Scientist: The target is a phage tail assembly protein from Comamonadaceae, possibly just one domain of it.

Target sequence: MSVKGITITGTLKQGVEVAGVLHRDFEMRLPTLGDNIDAVDQVGGHNGVAVNAALMARQLVRLGTLEPKQITYDLLCSMHPSDYNQLDAASGELEKKRQAAIAAAPNSSASATDSSKPV

Starting nanobody sequence: DVQLVESGGGLVQPGGSLRLSCAASESNFRLLIMAWYRQGPGEQRELVAVIFPGGDTAYADSVKGRFTISRDNAKNMVYLLMSNLRPEDTAVYYCNRLHGEPWGQGTQVTVSS

In silico complex, binder last:
Amino acid sequence: MSVKGITITGTLKQGVEVAGVLHRDFEMRLPTLGDNIDAVDQVGGHNGVAVNAALMARQLVRLGTLEPKQITYDLLCSMHPSDYNQLDAASGELEKKRQAAIAAAPNSSASATDSSKPV
Amino acid sequence: DVQLVESGGGLVQPGGSLRLSCAASESNFRLLIMAWYRQGPGEQRELVAVIFPGGDTAYADSVKGRFTISRDNAKNMVYLLMSNLRPEDTAVYYCNRLHGEPWGQGTQVTVSS
């Protein structure tokens, strides 16, 4: 099992409406360090909630039928707080999936120092 | 406290055109999804057009092909160019960030012969 391509899906309780279309279904990918740096560059580092929203906007590979470029920081800011909390919880579950995938892959380079058994 | 000042409304004949303007006082304006809404007599406020920070737009079906939303991030301005106006376009027009509050006073558009 590879950690690449790990995502989590769900359906927002309220959803966000854009031009008469309600968007609820989402898919979220793992973040990179680059995503975090870009989020801080976009919104500044002073507000942790703002940074997290900007980060999750980059992690959302899908939200309803929106084009990826439309899944922006300000779109997440327009969400009901319960939807934001749902995305934040999904981010935590995604990290648990990453850790489980690493633990299930004994020949992974993420294992400790001596997983060098010949193949 | 975002302040929104709409202008450019007026009386116009069917088939006519108007350009609405919106001045926003938001310091992070360039990051905001901005929208035009309208409220006709006895109706609920409805979304008309949306413009994303990157310039992507979306329109309600009732105005698609007739209205054009645009923005000027240097001046914190949003515009709505309305063409081929119809009597059913009569409303108070408001600008705001997408799903934002509070609202400005709006600008009245009346389409009548």
């Amino acid at each position: 099992m590879s950690v690449k391509g790990i995502t989590i899906t769900g359906t927002l309780k309220q959803g966000v409406e854009v031009a008469g279309v309600l968007h609820r279904d989402f898919e979220m990918r793992l973040p990179t360090l680059g995503d975090n740096i870009d989020a801080v560059d976009q919104v500044g580092g002073h507000n942790g909630v703002a940074v997290n929203a900007a980060l999750m906007a980059r992690q959302l590979v899908r939200l309803g039928t929106l084009e990826p470029k439309q899944i922006t920081y300000d779109l997440l800011c327009s969400m009901h707080p319960s939807d934001y909390n749902q995305l934040d919880a999904a981010s935590g579950e995604l990290e648990k999936k990453r850790q489980a995938a690493i633990a299930a892959a004994p020949n992974s380079s993420a294992s400790a120092t001596d997983s060098s058994k010949p193949v | 406290d975002v302040q929104l000042v709409e202008s450019g409304g007026g009386l116009v004949q069917p088939g006519g055109s108007l350009r609405l303007s919106c001045a926003a006082s938001e310091s992070n304006f360039r990051l905001l999804i901005m929208a035009w809404y309208r409220q006709g007599p006895g109706e609920q406020r409805e979304l008309v057009a949306v413009i994303f920070p990157g310039g992507d737009t979306a329109y309600a079906d009732s105005v698609k092909g007739r209205f054009t939303i645009s923005r000027d991030n240097a001046k914190n301005m949003v515009y709505l160019l309305m063409s081929n106006l119809r009597p059913e376009d009569t409303a108070v027009y408001y600008c705001n960030r997408l799903h934002g509050e509070p609202w400005g006073q709006g600008t009245q558009v009346t389409v009548s012969s």

Colleague: All the structures and binding effects here are computed rather than measured, so they may be mistaken.

Scientist: Numbering sequentially along each chain, the first round makes H99N in the nanobody's CDR3. How does it fare?

Colleague: It is predicted to be deleterious. In the parent, meaning the best design so far, His99 hydrogen-bonds to the backbone of the target's Glu17 and lies against Glu17 and Ser78. With asparagine, no reliable binding arrangement emerges. Asparagine can also donate a hydrogen bond, but it may lack the reach and flat surface of the histidine ring.

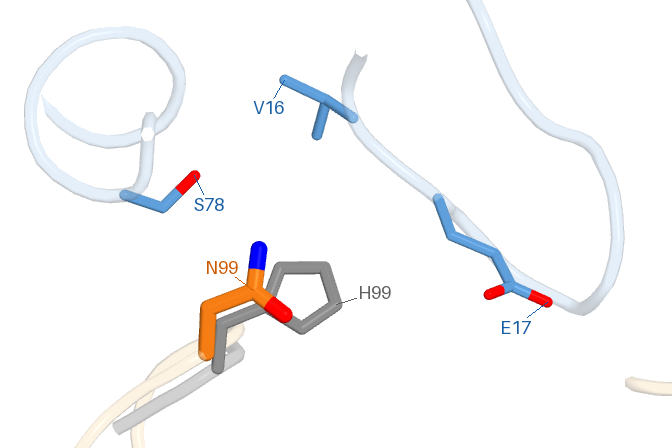
H99N beside the target's Val16, Glu17 and Ser78, with the old side chain gray, the new one orange and target residues blue. Dashes in these pictures mark polar contacts in a single prediction; the text follows the consensus of the predictions, so the two can differ.

Scientist: What about I33S, in CDR1?

Colleague: The prediction is deleterious. Ile33 rests against Asp74 and Leu75 on a target helix and makes a backbone hydrogen bond to Asp74. The serine variant has no dependable placement. Serine could in principle keep a backbone bond, so the likelier loss is the nonpolar contact with Leu75.

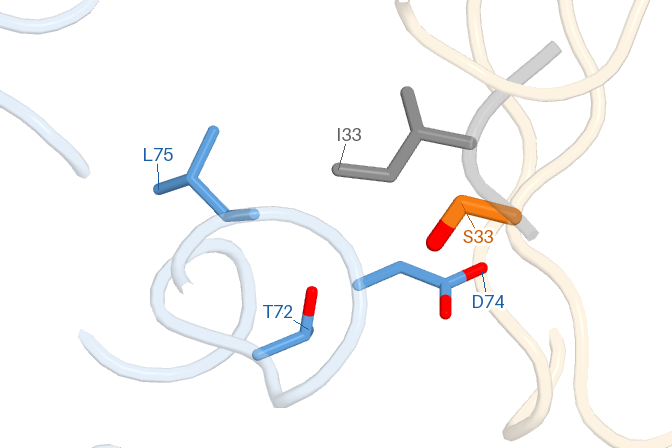
I33S with the target's Thr72, Asp74 and Leu75.

Scientist: And F52Y, in CDR2?

Colleague: That replacement is predicted to be deleterious too. Phe52 sits against the target's Val18 and Gln70, and with tyrosine the complex becomes uncertain. The only addition is a hydroxyl at the ring's tip, which may be costly to bury without a hydrogen-bond partner.

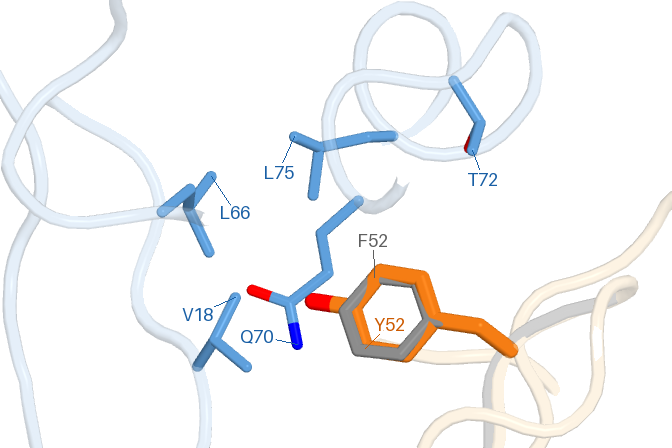
F52Y laid onto the parent's pose, with the target's Val18, Leu66, Gln70, Thr72 and Leu75.

Scientist: What does L31F do in CDR1?

Colleague: Its predicted effect is deleterious. Leu31 only grazes the target's Gln42 and Asp74, yet phenylalanine leaves the nanobody without a convincing position. Such light contacts explain little, though a rigid ring might fit poorly here or disturb the loop that carries Ile33.

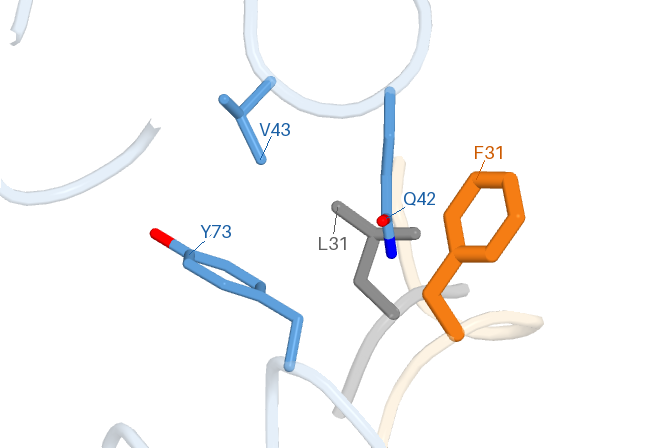
L31F with the target's Gln42, Val43 and Tyr73.

Scientist: How does R97Y turn out, in CDR3?

Colleague: It comes out as deleterious in the prediction. Arg97 forms a salt bridge with the target's Asp74, and the tyrosine variant cannot be placed with confidence. Tyrosine can hydrogen-bond to a carboxylate but has no positive charge, which is probably what Asp74 needs once the binder shields it from water.

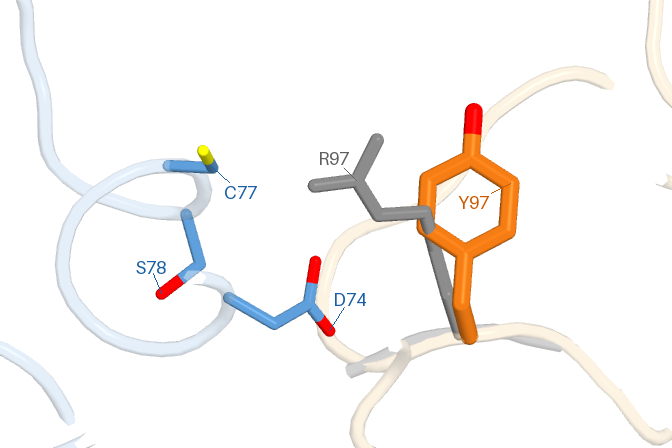
R97Y laid onto the parent's pose, with the target's Asp74, Cys77 and Ser78.

Scientist: Back in CDR2, what happens with F52A?

Colleague: Alanine is predicted to be deleterious, and no trustworthy complex results. A methyl group presumably cannot span the space between the target's Val18 and Gln70 that the phenylalanine ring fills.

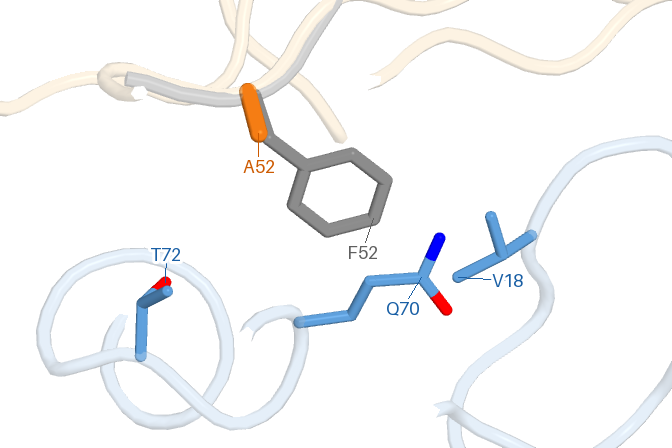
F52A laid onto the parent's pose, with the target's Val18, Gln70 and Thr72.

Scientist: And L31Y?

Colleague: Another deleterious prediction. Leucine's faint contact with the target's Gln42 and Asp74 gives way to an unsettled binding mode. Both aromatic replacements behave alike, so the ring's shape or bulk is a likelier problem than tyrosine's hydroxyl.

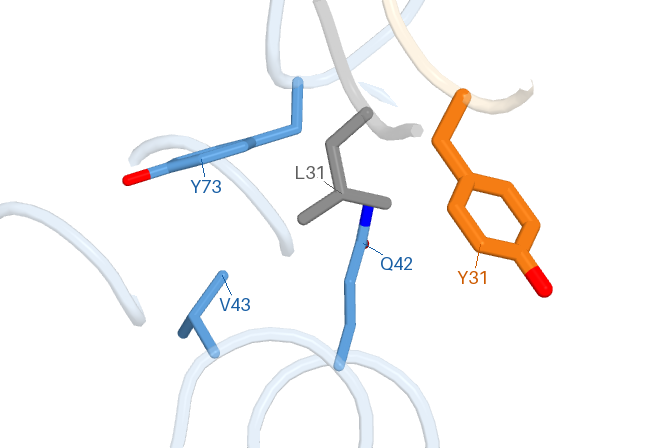
L31Y with the target's Gln42, Val43 and Tyr73.

Scientist: What comes of I33H?

Colleague: It is expected to be deleterious. Where isoleucine fits against the target's Asp74 and Leu75, histidine gives no clear docking. It supplies bulk that serine lacks, but as a flat, polar ring, which suggests that size alone cannot substitute for an aliphatic surface.

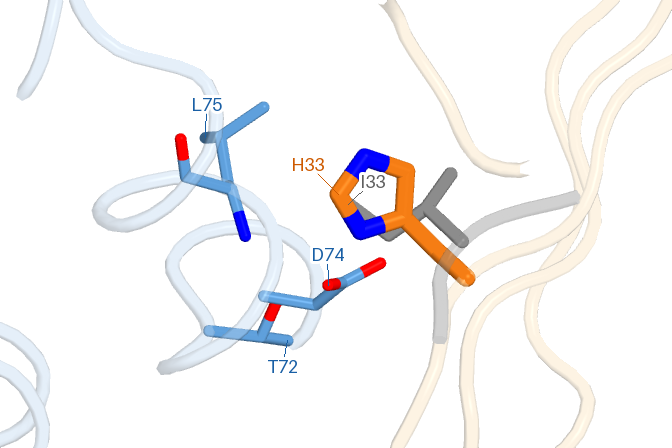
I33H with the target's Thr72, Asp74 and Leu75.

Scientist: What is the outcome for F52N?

Colleague: Deleterious, according to the prediction, with the nanobody's position again in doubt. An amide could in principle pair with the target's Gln70, but it offers Val18 little. So far, this site appears to need a broad, largely nonpolar face.

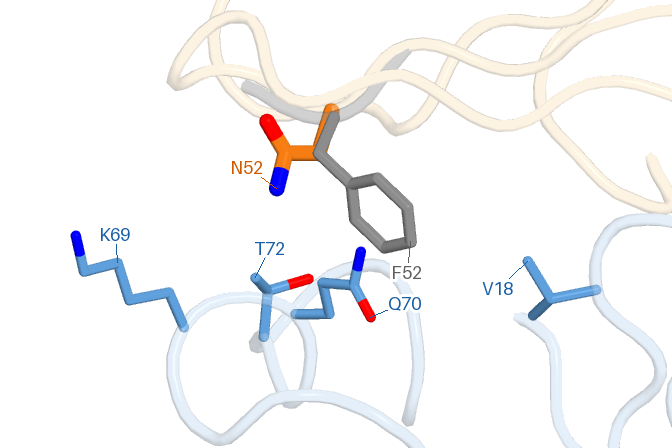
F52N laid onto the parent's pose, with the target's Val18, Lys69, Gln70 and Thr72.

Scientist: How about R97H?

Colleague: Histidine is predicted to be deleterious here. Arginine's salt bridge to the target's Asp74 is gone, and no credible arrangement takes its place. Histidine is shorter and mostly uncharged at neutral pH, so this result, like tyrosine's, points to a need for charge and reach.

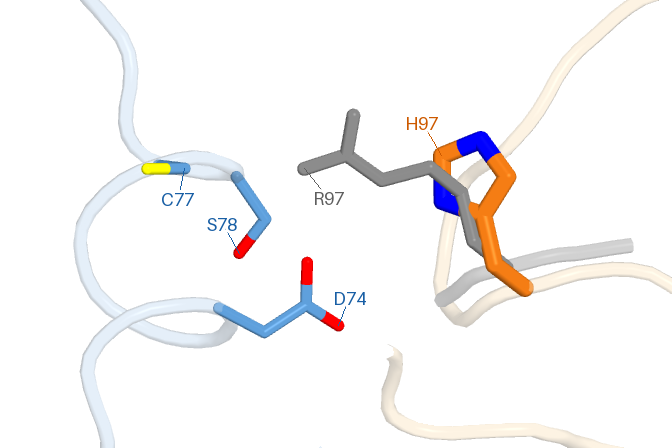
R97H with the target's Asp74, Cys77 and Ser78.

Scientist: What does V50Y bring to CDR2?

Colleague: The predicted effect is deleterious. Val50 just brushes Ala19 in a target loop, and tyrosine leaves the complex ill defined. The much larger side chain may crowd that loop or the nanobody's own residues, but the contacts do not settle it.

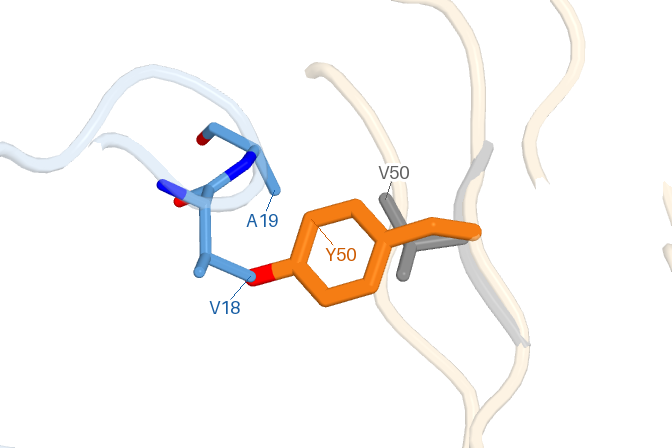
V50Y laid onto the parent's pose, with the target's Val18 and Ala19.

Scientist: And F52W?

Colleague: This is predicted to be strongly beneficial, and it becomes the parent. Trp52 keeps phenylalanine's contacts with the target's Val18 and Gln70, extends to Leu66 and Thr72, and hydrogen-bonds to the backbone of Gln70. The indole offers a wider nonpolar face together with an NH donor. Tyrosine has a donor too, so its placement probably matters: tryptophan's seems to sit where a backbone carbonyl can accept it.

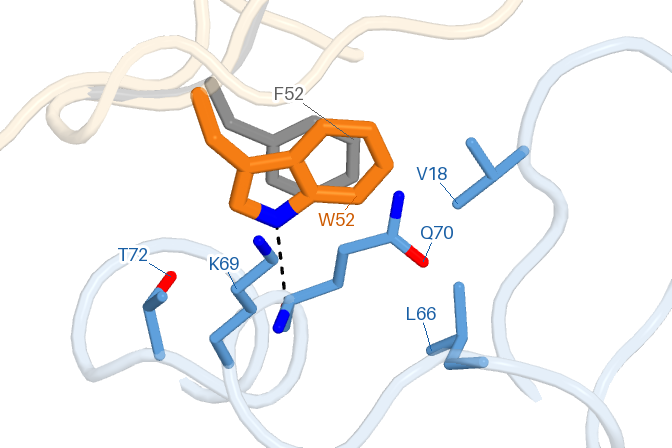
F52W with the target's Val18, Leu66, Lys69, Gln70 and Thr72.

Scientist: With Trp52 in place, what does D56Q do in CDR2?

Colleague: It is predicted to be severely deleterious. In this parent, Asp56 lies against the target's Lys69 and Gln70 and forms a salt bridge with Lys69. Glutamine yields no reliable complex. It is still polar, but neutral and longer, so losing the charge pair is the most plausible cause.

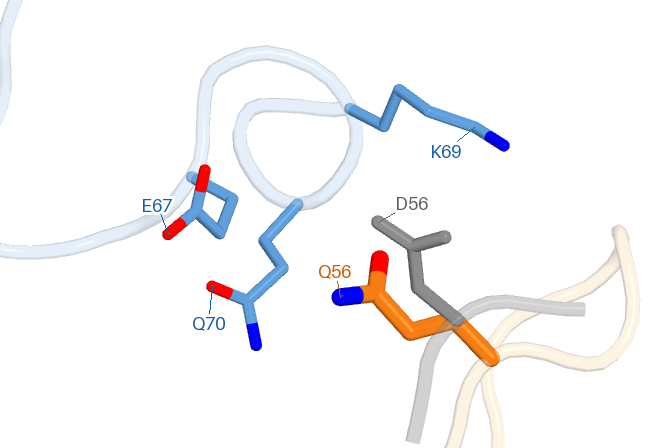
D56Q with the target's Glu67, Lys69 and Gln70.

Scientist: How does I33S fare on this parent?

Colleague: The prediction is strongly deleterious. Ile33 still has its backbone bond to the target's Asp74 and its contacts with Asp74 and Leu75, and serine again leaves the docking unresolved. Trp52 apparently cannot make up for losing that support.

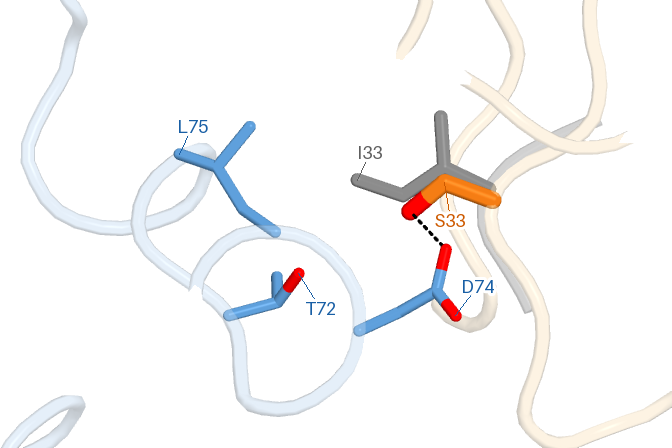
I33S in the Trp52 design, with the target's Thr72, Asp74 and Leu75.

Scientist: What about T57H, also in CDR2?

Colleague: That is predicted to be neutral, so the parent keeps Thr57. Threonine and histidine both merely skim the target's Gln70. The side chain probably points mostly away from the target, with little to gain or lose.

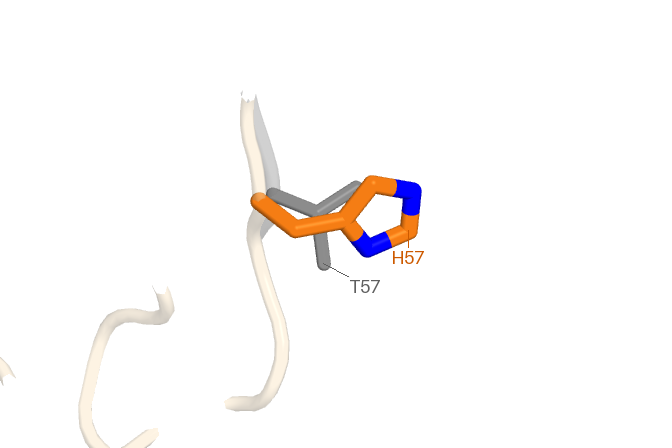
T57H, with no target residue close enough to be drawn.

Scientist: And I33R?

Colleague: Arginine is expected to be highly deleterious. Isoleucine's fit against the target's Asp74 and Leu75 is replaced by an uncertain complex. A positive charge near Asp74 might seem attractive, but Arg97 already pairs with it, and a long, charged side chain probably suits Leu75 poorly. Serine, histidine and arginine all point toward keeping this position nonpolar.

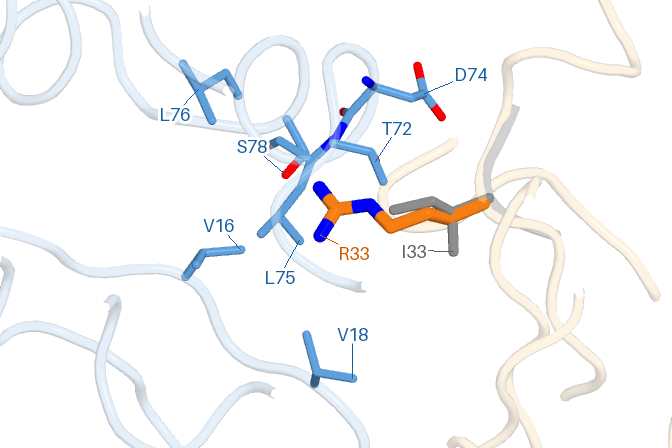
I33R laid onto the parent's pose, with the target's Val16, Val18, Thr72, Asp74, Leu75, Leu76 and Ser78.

Scientist: What happens with L31D?

Colleague: It is predicted to be deleterious. In the Trp52 parent, Leu31 nestles against the target's Gln42 and Tyr73. Aspartate gives up those contacts and only grazes Asp74, a like charge, while the binder's Trp52 loses its contact with Thr72. Taken with the aromatic replacements, this suggests a preference for a medium-sized aliphatic side chain.

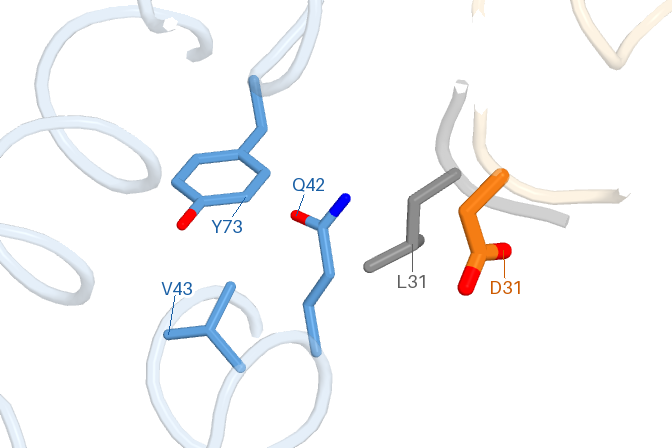
L31D with the target's Gln42, Val43 and Tyr73.

Scientist: How does A58I do, in CDR2?

Colleague: It is predicted to be beneficial and is carried forward with Trp52. Ala58 makes only glancing contact with the target's Ala19, while isoleucine also comes within reach of Val18 and Gln70. Extra nonpolar surface near Val18 may help, although these contacts are all too light to explain the gain fully.

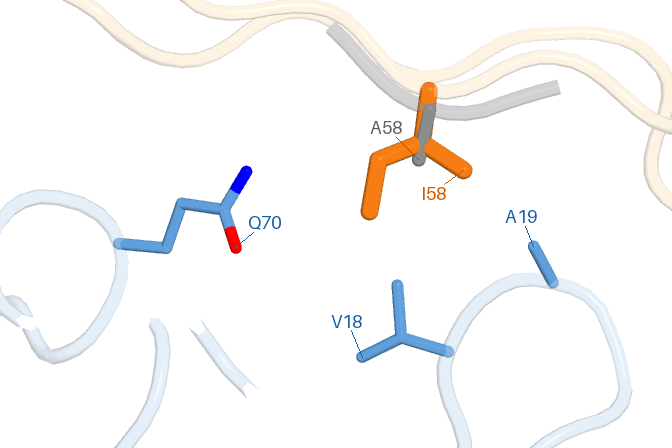
A58I with the target's Val18, Ala19 and Gln70.

Scientist: And L98F, in CDR3?

Colleague: The predicted effect is beneficial, so it joins the parent. Leu98 only skirts the target's Val18, Leu75 and Ser78, whereas phenylalanine settles against Val16, Val18 and Ser78. The binder's Ile58 now presses on Val18 too, while His99 loses its close packing with Glu17 but keeps the backbone hydrogen bond. The ring probably covers the valines of the target's strand more completely than leucine can.

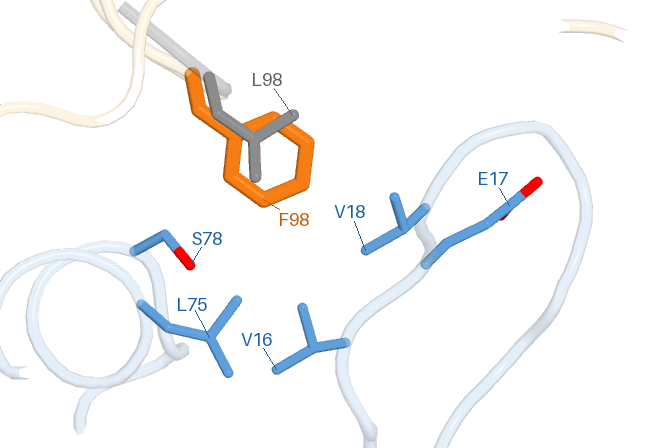
L98F with the target's Val16, Glu17, Val18, Leu75 and Ser78.

Scientist: Which design is best overall?

Colleague: The one carrying F52W, A58I and L98F. It is predicted to be far better than the start, and its interface is modelled with confidence. In that complex, Trp52 sits against the target's Gln70 and Thr72, while Ile58 and Phe98 cover Val18.

Final nanobody sequence: DVQLVESGGGLVQPGGSLRLSCAASESNFRLLIMAWYRQGPGEQRELVAVIWPGGDTIYADSVKGRFTISRDNAKNMVYLLMSNLRPEDTAVYYCNRFHGEPWGQGTQVTVSS

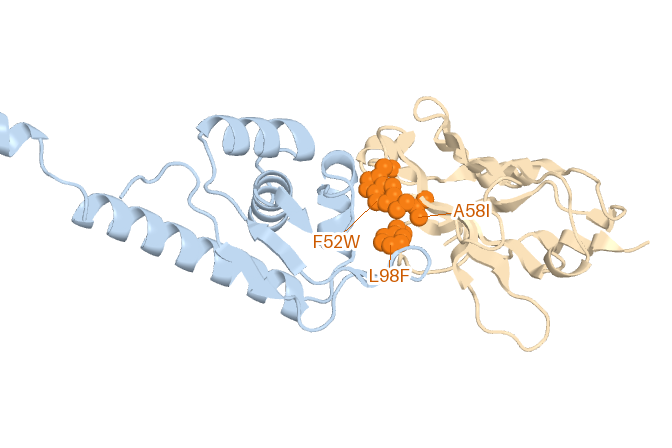
The whole final complex, with the target pale blue, the binder pale orange and the side chains that differ from the start as orange spheres.

Scientist: So what does this target want from a binder?

Colleague: The predictions favor nonpolar cover over the target's Val16, Val18 and Leu75, flanked by well-placed polar partners. On the binder, that means Phe98 and Ile58 at the strand, Ile33 at the helix, and Leu31 against the target's Gln42. Position 52 does best with tryptophan, a broad ring that can also hydrogen-bond to the backbone of Gln70.

They also favor keeping the binder's Arg97 opposite Asp74, Asp56 opposite Lys69, and His99 bonded to the backbone of Glu17. The binder's Leu32 and Leu47 touch Asp74 and Ala19 respectively but are untested, and position 57 tolerates histidine without gain.

The predictions argue against removing either salt bridge, putting asparagine at 99, placing polar or charged residues at 33, or using alanine, asparagine or tyrosine at 52. They also disfavor aspartate or aromatic rings at 31 and tyrosine at 50. A light contact is therefore no guarantee of room to grow: added bulk is favored at 52, 58 and 98, where it brings largely nonpolar surface toward the patch around the target's Val18.